Engineer: How does a binder grip a surface where greasy side chains lie among acidic ones? It has to bury the former without stranding the latter away from water or a partner. The target is a plasmid-related antirestriction protein from Gammaproteobacteria.

Target sequence: MVIFTTMGQFCDDYLGGYWEYCTLSNGGAFIYPDLPQETLTLFNPHNGNEANVSCEAAGIAVCLMMYSLWSFQTESDILVDRFYQLHDYAAQHPERSAIFHLID

Starting minibinder, 94 residues: QARRRARREEFREFQRERLIRQGRFLLRRLVRNPPRTEAALRRQLRLIAETYRRLGVDAEGFVDIVLDAVAGNPRLRRRVQRILESDPDVLAEQ

Predicted starting complex, target first:
């Protein structure tokens, strides 16, 4: 699964596990890892940015990157919509600064 | 509907610009902090190749870009050239 591979690329401590599926009132969705750690250290190898985030914020960041890269490559209008739906949610998130730093 | 179409077009332009920045960052990092092992160099080259593939650059264009970026470091250039010539999997779509 592309998202698990992407998570492993961004988080050295990620060893697998269960993921929670979240739907948003604006029609968007994301998943995040259900891990015991209160925070995870994520590093984006594409831009060199690092942040400490909750599991939920890690999922948001990974899903934003997955939506953006896949939608651009496939020219998928649906994936662009999913990106903006999640982006709008992330913009109101308490960890928004870390999330947007990671995906810059 | 028109707003959604305009937003999608803006998104694609923004993401293209972001991928260009990522490619430049990765090439700069390759030059400034070359991987010490061949395995690490292969991984970094795959990351760079993937980035330029998403920008629509074919394999020959990517090879030209990378070899030009490392031209100022002859030892690194030879390492990169050897990998690109001997391991087509670095250029392969994942």
């Amino acid at each position: 699964m592309v998202i698990f591979t992407t998570m492993g690329q961004f988080c050295d401590d990620y060893l697998g596990g269960y993921w929670e599926y979240c739907t948003l009132s604006n029609g968007g969705a994301f998943i995040y890892p259900d891990l015991p750690q209160e925070t995870l250290t994520l590093f984006n190898p594409h831009n060199g940015n690092e942040a400490n985030v909750s599991c939920e914020a890690a999922g948001i960041a990974v899903c934003l990157m997955m939506y953006s890269l896949w939608s651009f490559q496939t020219e998928s209008d649906i994936l662009v919509d999913r990106f903006y739906q999640l982006h709008d949610y992330a913009a109101q998130h308490p960890e928004r600064s870390a999330i947007f730093h990671l995906i810059d | 509907q028109a707003r959604r179409r305009a937003r999608r077009e803006e998104f694609r332009e923004f993401q293209r610009e972001r991928l260009i920045r990522q490619g430049r960052f990765l090439l700069r990092r390759l030059v400034r902090n070359p991987p010490r092992t061949e395995a690490a160099l292969r991984r970094q080259l795959r990351l760079i190749a993937e980035t330029y593939r998403r920008l629509g650059v074919d394999a020959e264009g990517f090879v030209d870009i990378v070899l030009d970026a490392v031209a100022g470091n002859p030892r690194l250039r030879r390492r990169v050239q050897r990998i690109l010539e001997s391991d087509p999997d670095v250029l392969a779509e994942q």

Analyst: Every structure here is computed, and each effect on binding is judged from the modelled interface rather than measured. Each variant is compared with the baseline, the best design so far.

Engineer: Can the Phe11→Ile variant out-bind the starting design?

Analyst: No, it is predicted to fall short. Phe11, in the binder's first helix, nestles against target Ser68, Ser71, Val80, Phe83 and Tyr84. The variant has no reliable placement, but the smaller, branched isoleucine probably covers that largely hydrophobic patch poorly.

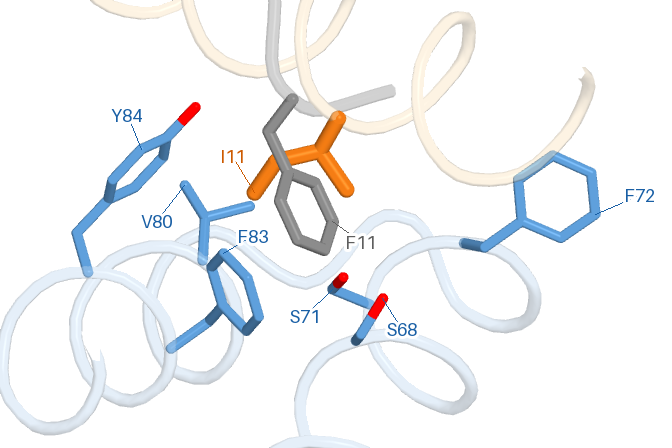
Phe11→Ile, old side chain gray and new orange, with target residues including Val80, Phe83 and Tyr84 in blue. Dashes in these pictures mark polar contacts in a single prediction; some don't hold up in repeat predictions, and the text doesn't count them.

Engineer: Does Phe25→Arg make the association less stable?

Analyst: Yes, the computed association weakens. Farther along the first helix, Phe25 lies against the target's His46, Asn47 and Gly48 loop. Arginine's position is uncertain; the loop may prefer a flat ring to a flexible, charged chain.

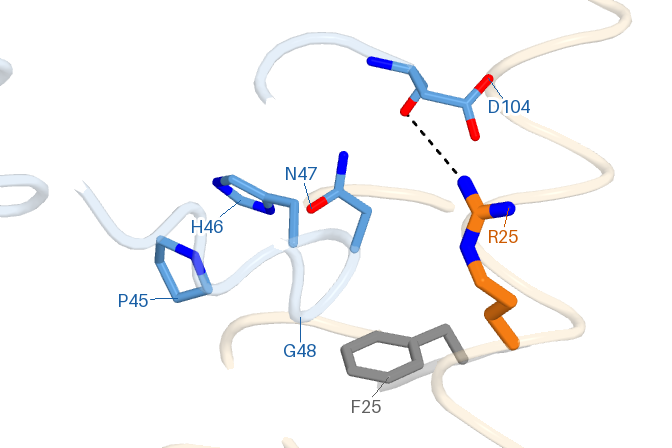
Phe25→Arg beside target His46, Asn47 and Gly48.

Engineer: Does the Phe11→Gly variant bind less well than the baseline?

Analyst: Yes, less well in the prediction, and no dependable arrangement emerges. Glycine removes the side chain, presumably leaving the patch uncovered and loosening the helix.

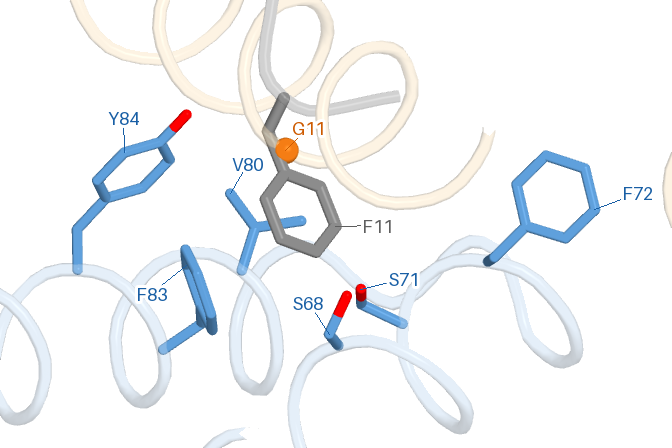
Phe11→Gly with target Val80, Phe83 and Tyr84.

Engineer: Can Phe11→Tyr out-bind the baseline?

Analyst: No, its modelled binding falls short. The geometry is unresolved, but tyrosine adds only a hydroxyl, which may be awkward to fit or costly to bury here.

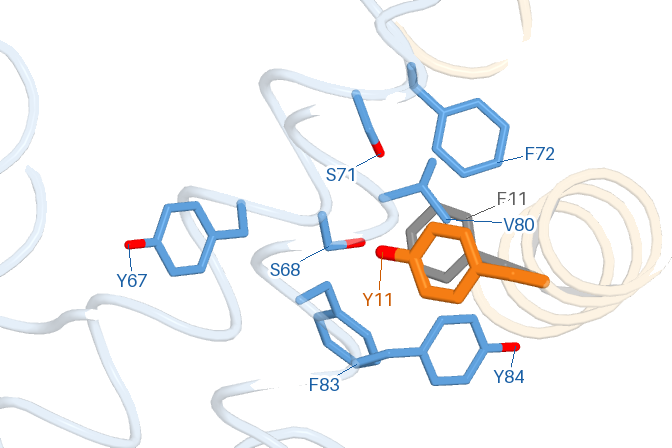
Phe11→Tyr with target Ser68, Ser71 and Phe83.

Engineer: Does Arg21→Pro destabilize the complex?

Analyst: Yes, it is predicted to. Binder Arg21 forms a salt bridge with target Asp104. The variant cannot be placed with confidence, and either the lost charge or proline's disruption of the first helix could be responsible.

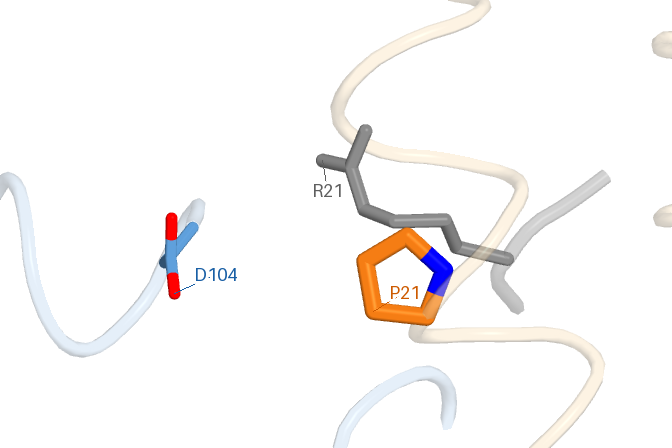
Arg21→Pro with target Asp104.

Engineer: Does the Arg12→Val variant bind less well?

Analyst: No, it is predicted to bind better and becomes the baseline. This first-helix position gives up a salt bridge with target Asp77, and valine only grazes target Phe72. Binder Arg4 now meets Asp77, while binder Arg7 loses its bridge to target Asp88 and binder Arg8 loses some packing. These contacts don't readily explain the gain.

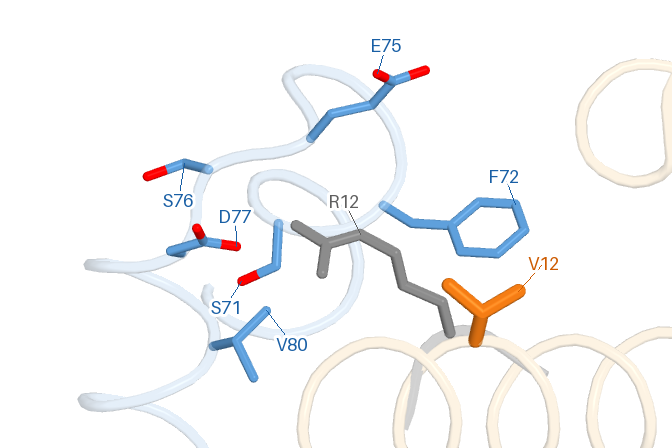
Arg12→Val with target Phe72 and Asp77.

Engineer: With Val12 in place, can Arg54→Leu out-bind the baseline?

Analyst: No, the prediction is roughly a tie, so Arg54 stays. From the binder's second helix, both side chains touch target Leu69, and leucine also reaches target Gln73. That suggests arginine's hydrocarbon stretch matters more here than its charge.

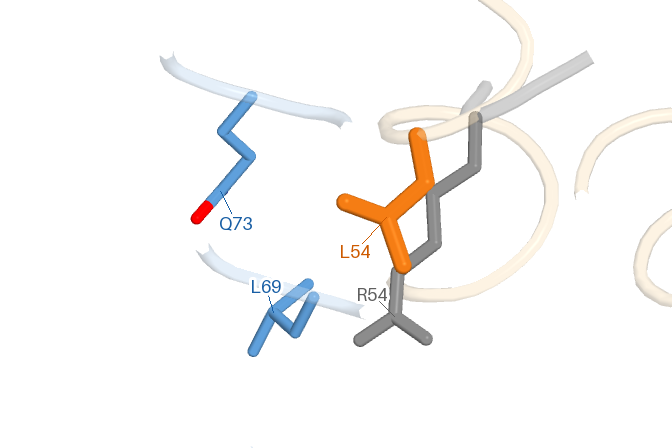
Arg54→Leu with target Leu69 and Gln73.

Engineer: Does Arg54→Asp make the association less stable?

Analyst: Yes, less stable as modelled, with no trustworthy geometry. Short, charged aspartate probably cannot give target Leu69 the nonpolar contact that arginine and leucine both offer.

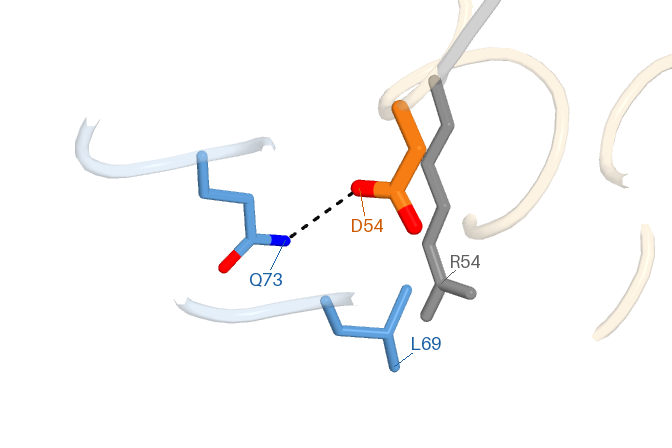
Arg54→Asp with target Leu69 and Gln73.

Engineer: Does the Arg18→Asn variant bind less well?

Analyst: Yes, far less well by prediction. Arg18, in the binder's first helix, hydrogen-bonds to target Ser68 and rests against target Asp104. Asparagine's contacts are uncertain, but it likely lacks the reach and charge to serve both.

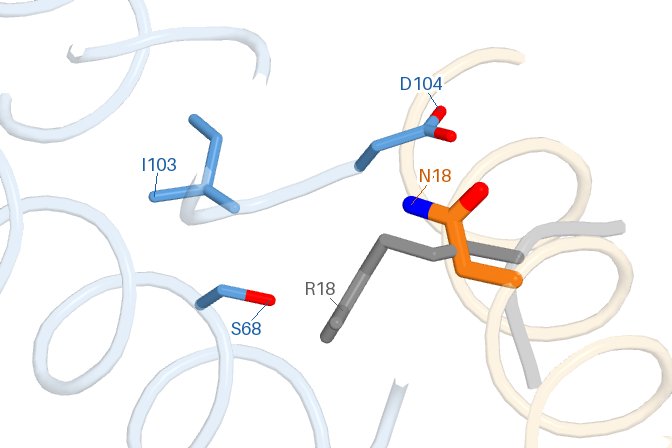
Arg18→Asn with target Ser68, Ile103 and Asp104.

Engineer: Can Arg7→Tyr together with Leu26→Ala out-bind the baseline?

Analyst: No, the pair is expected to fall short. In the first helix, Arg7 forms a salt bridge with target Asp81 and leans on Tyr84, while Leu26 just brushes target Pro45 and His46. Losing the bridge may hurt, but the variant has no clear placement and the swaps' effects can't be separated.

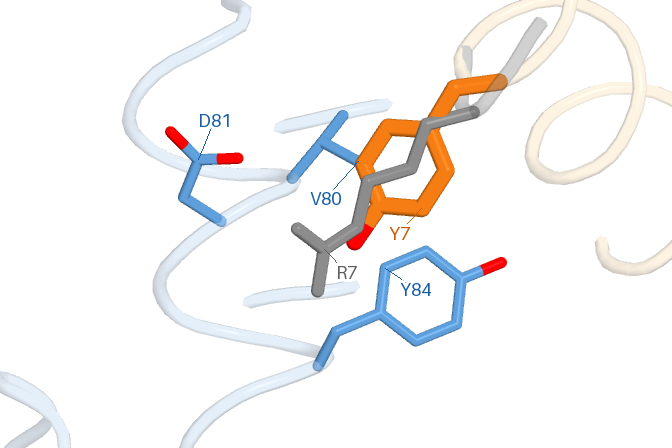
Arg7→Tyr with target Val80, Asp81 and Tyr84.

Engineer: Do Arg8→Tyr and Phe25→Tyr together destabilize the association?

Analyst: No, the computed association becomes far more stable, and both join the baseline. First-helix Arg8 has a salt bridge with target Asp77 and a hydrogen bond to the Glu75 backbone. Tyr8 instead lies against target Ser71, Phe72 and Glu75, with a backbone hydrogen bond to Asp77. Tyr25 keeps phenylalanine's loop contacts.

Elsewhere, binder Arg7, Phe14 and Arg29 gain contacts with target Asp77, Tyr84 and Pro45 respectively, while binder Gln15 loses its hydrogen bond to target Ser68 and binder Arg54 leaves target Leu69. Broader aromatic packing may explain the gain, though neither swap can claim it alone.

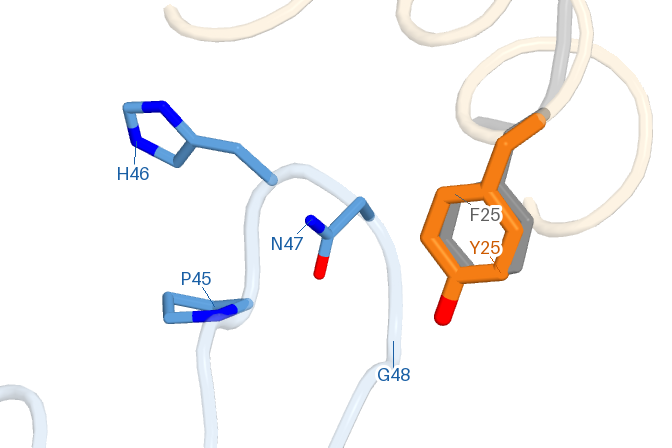
Phe25→Tyr with target His46, Asn47 and Gly48.

Engineer: On this baseline, does Phe11→Ile bind less well?

Analyst: Yes, predicted binding is much weaker. The binder's ring here touches target Phe72 as well as its original partners. No convincing arrangement appears with isoleucine, which probably cannot span them.

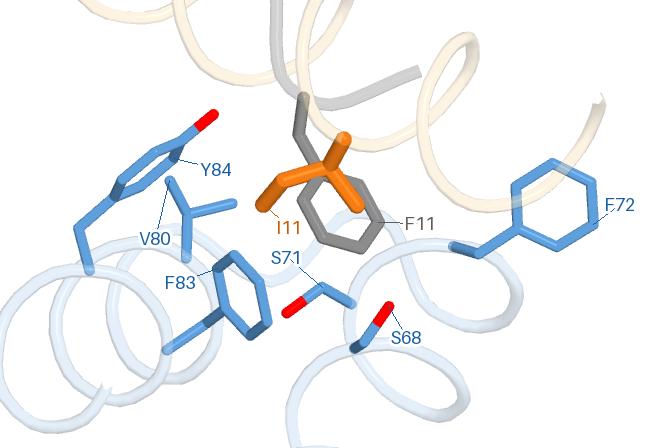
Phe11→Ile with target Phe72, Phe83 and Tyr84.

Engineer: Can Tyr8→Lys out-bind the baseline?

Analyst: No, it falls far short in the prediction. Lysine touches target Glu75 and hydrogen-bonds to its backbone, but loses Ser71, Phe72 and Asp77. The recently gained contacts of binder Arg7, Phe14 and Arg29 also vanish, although binder Arg18 and Arg54 regain others. The ring seems to help seat the whole helix.

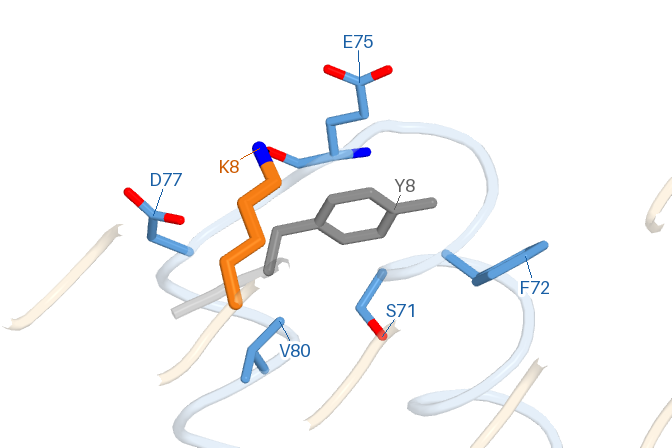
Tyr8→Lys with target Ser71, Phe72 and Glu75.

Engineer: Does Arg7→Asn make the association less stable?

Analyst: No, modelled stability is about the same, and Arg7 stays. Asparagine keeps target Asp77 and Val80 but drops Tyr84 and the Asp81 salt bridge, while binder Phe14 gains target His87. That bridge appears dispensable in this baseline.

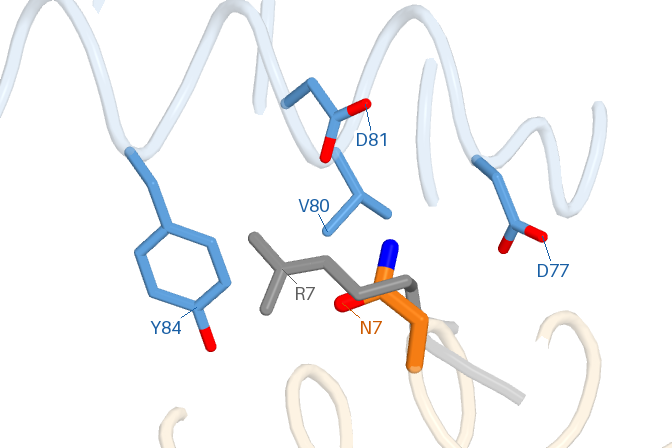
Arg7→Asn with target Asp77, Val80 and Asp81.

Engineer: Does a variant with Phe11→Tyr and Leu19→Met bind less well?

Analyst: Yes, far less well as computed. Tyr11 hydrogen-bonds to target Ser71 and the Ser68 backbone but loses Phe72, which first-helix position 19 touches with either side chain. Binder Tyr8 also loses target Phe72 and Asp77, despite new polar contacts elsewhere. The added hydroxyl may shift the helix, consistent with tyrosine's earlier result, though Met19 could contribute.

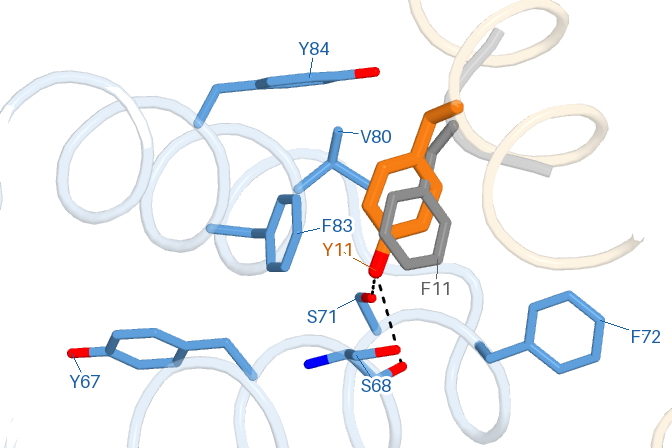
Phe11→Tyr with target Ser68, Ser71 and Phe72.

Engineer: Can Arg3→Ala with Tyr8→Arg out-bind the baseline?

Analyst: No, it is predicted to fall short. Position 3, early in the first helix, has no lasting target contact either way. Arg8 bridges to target Asp77, touches Glu75 and hydrogen-bonds to the Ser71 backbone, but misses Phe72. Binder Arg7, Phe14 and Arg29 lose the same contacts as with lysine, which points to the missing ring without isolating it.

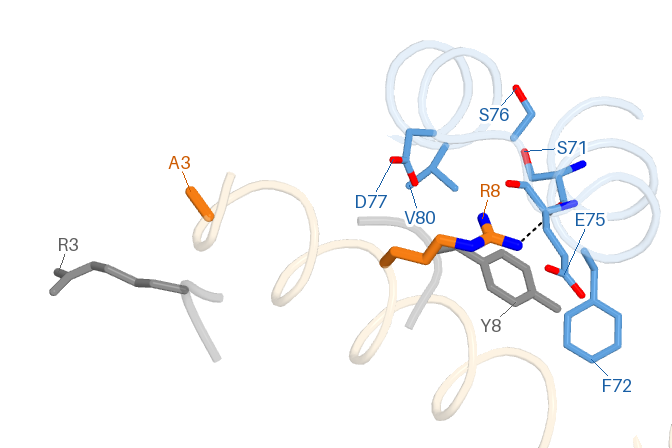
Tyr8→Arg and Arg3→Ala with target Phe72, Glu75 and Asp77.

Engineer: Does Leu26→Met destabilize the complex?

Analyst: No, the predicted association becomes more stable, and Met26 enters the baseline. Both side chains touch target His46. Binder Arg18 and Gln22 gain hydrogen bonds to the backbones of target Ile103 and Asp104 respectively, and binder Leu47 meets target Pro45 as binder Arg29 loses its bond there. Flexible methionine may let its neighbors settle closer.

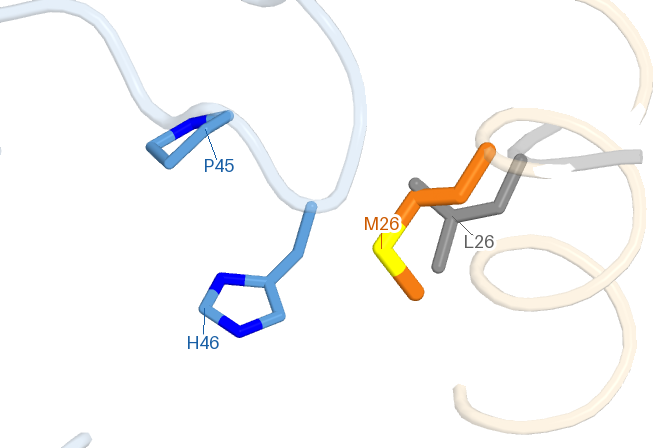
Leu26→Met with target Pro45 and His46.

Engineer: With Met26 present, does Phe11→Ile bind less well?

Analyst: Yes, it is expected to bind far less well. Binder Phe11 still contacts target Ser68, Ser71, Phe72, Val80, Phe83 and Tyr84. Isoleucine again leaves the placement unsettled, presumably for want of that broad aromatic face.

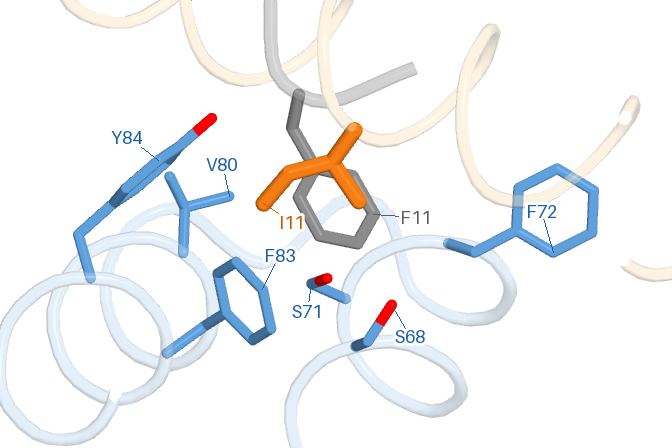
Phe11→Ile with target Phe72, Val80 and Phe83.

Engineer: Which design comes out best overall?

Analyst: The one carrying Arg8→Tyr, Arg12→Val, Phe25→Tyr and Leu26→Met. It is predicted to bind far better than the start, with a confidently modelled interface.

Final sequence: QARRRARYEEFVEFQRERLIRQGRYMLRRLVRNPPRTEAALRRQLRLIAETYRRLGVDAEGFVDIVLDAVAGNPRLRRRVQRILESDPDVLAEQ

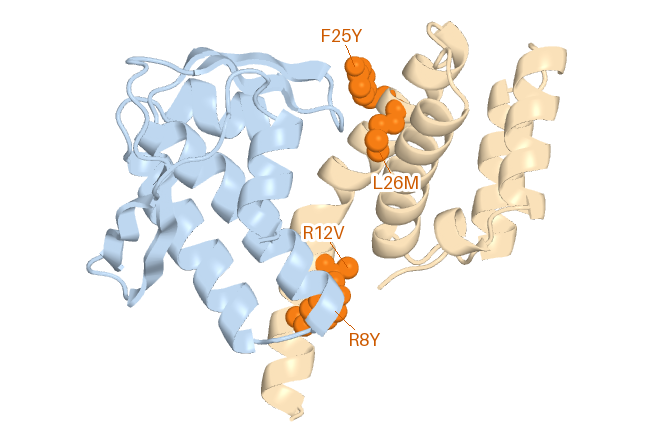
The final complex, target pale blue and binder pale orange, with side chains that differ from the start as orange spheres.

Engineer: So what does this target want from a binder?

Analyst: The predictions favor a helix that lays aromatic rings on the target's hydrophobic surface: phenylalanine at binder position 11 against target Phe72, Val80, Phe83 and Tyr84, and tyrosine at position 8 beside target Phe72 and Glu75. They favor arginines at binder positions 18 and 21 near target Asp104, with an aromatic at 25 and methionine at 26 against the target's His46 loop. Valine is preferred to arginine at binder position 12, while 7 tolerates asparagine and 54 tolerates leucine.

The binder choices they disfavor are isoleucine, glycine or tyrosine at 11, lysine and probably arginine at 8, asparagine at 18, proline at 21, arginine at 25 and aspartate at 54. Despite the site's acidic residues, some salt bridges can go at no predicted cost, whereas every variant that gives up one of the interface rings is predicted to bind worse.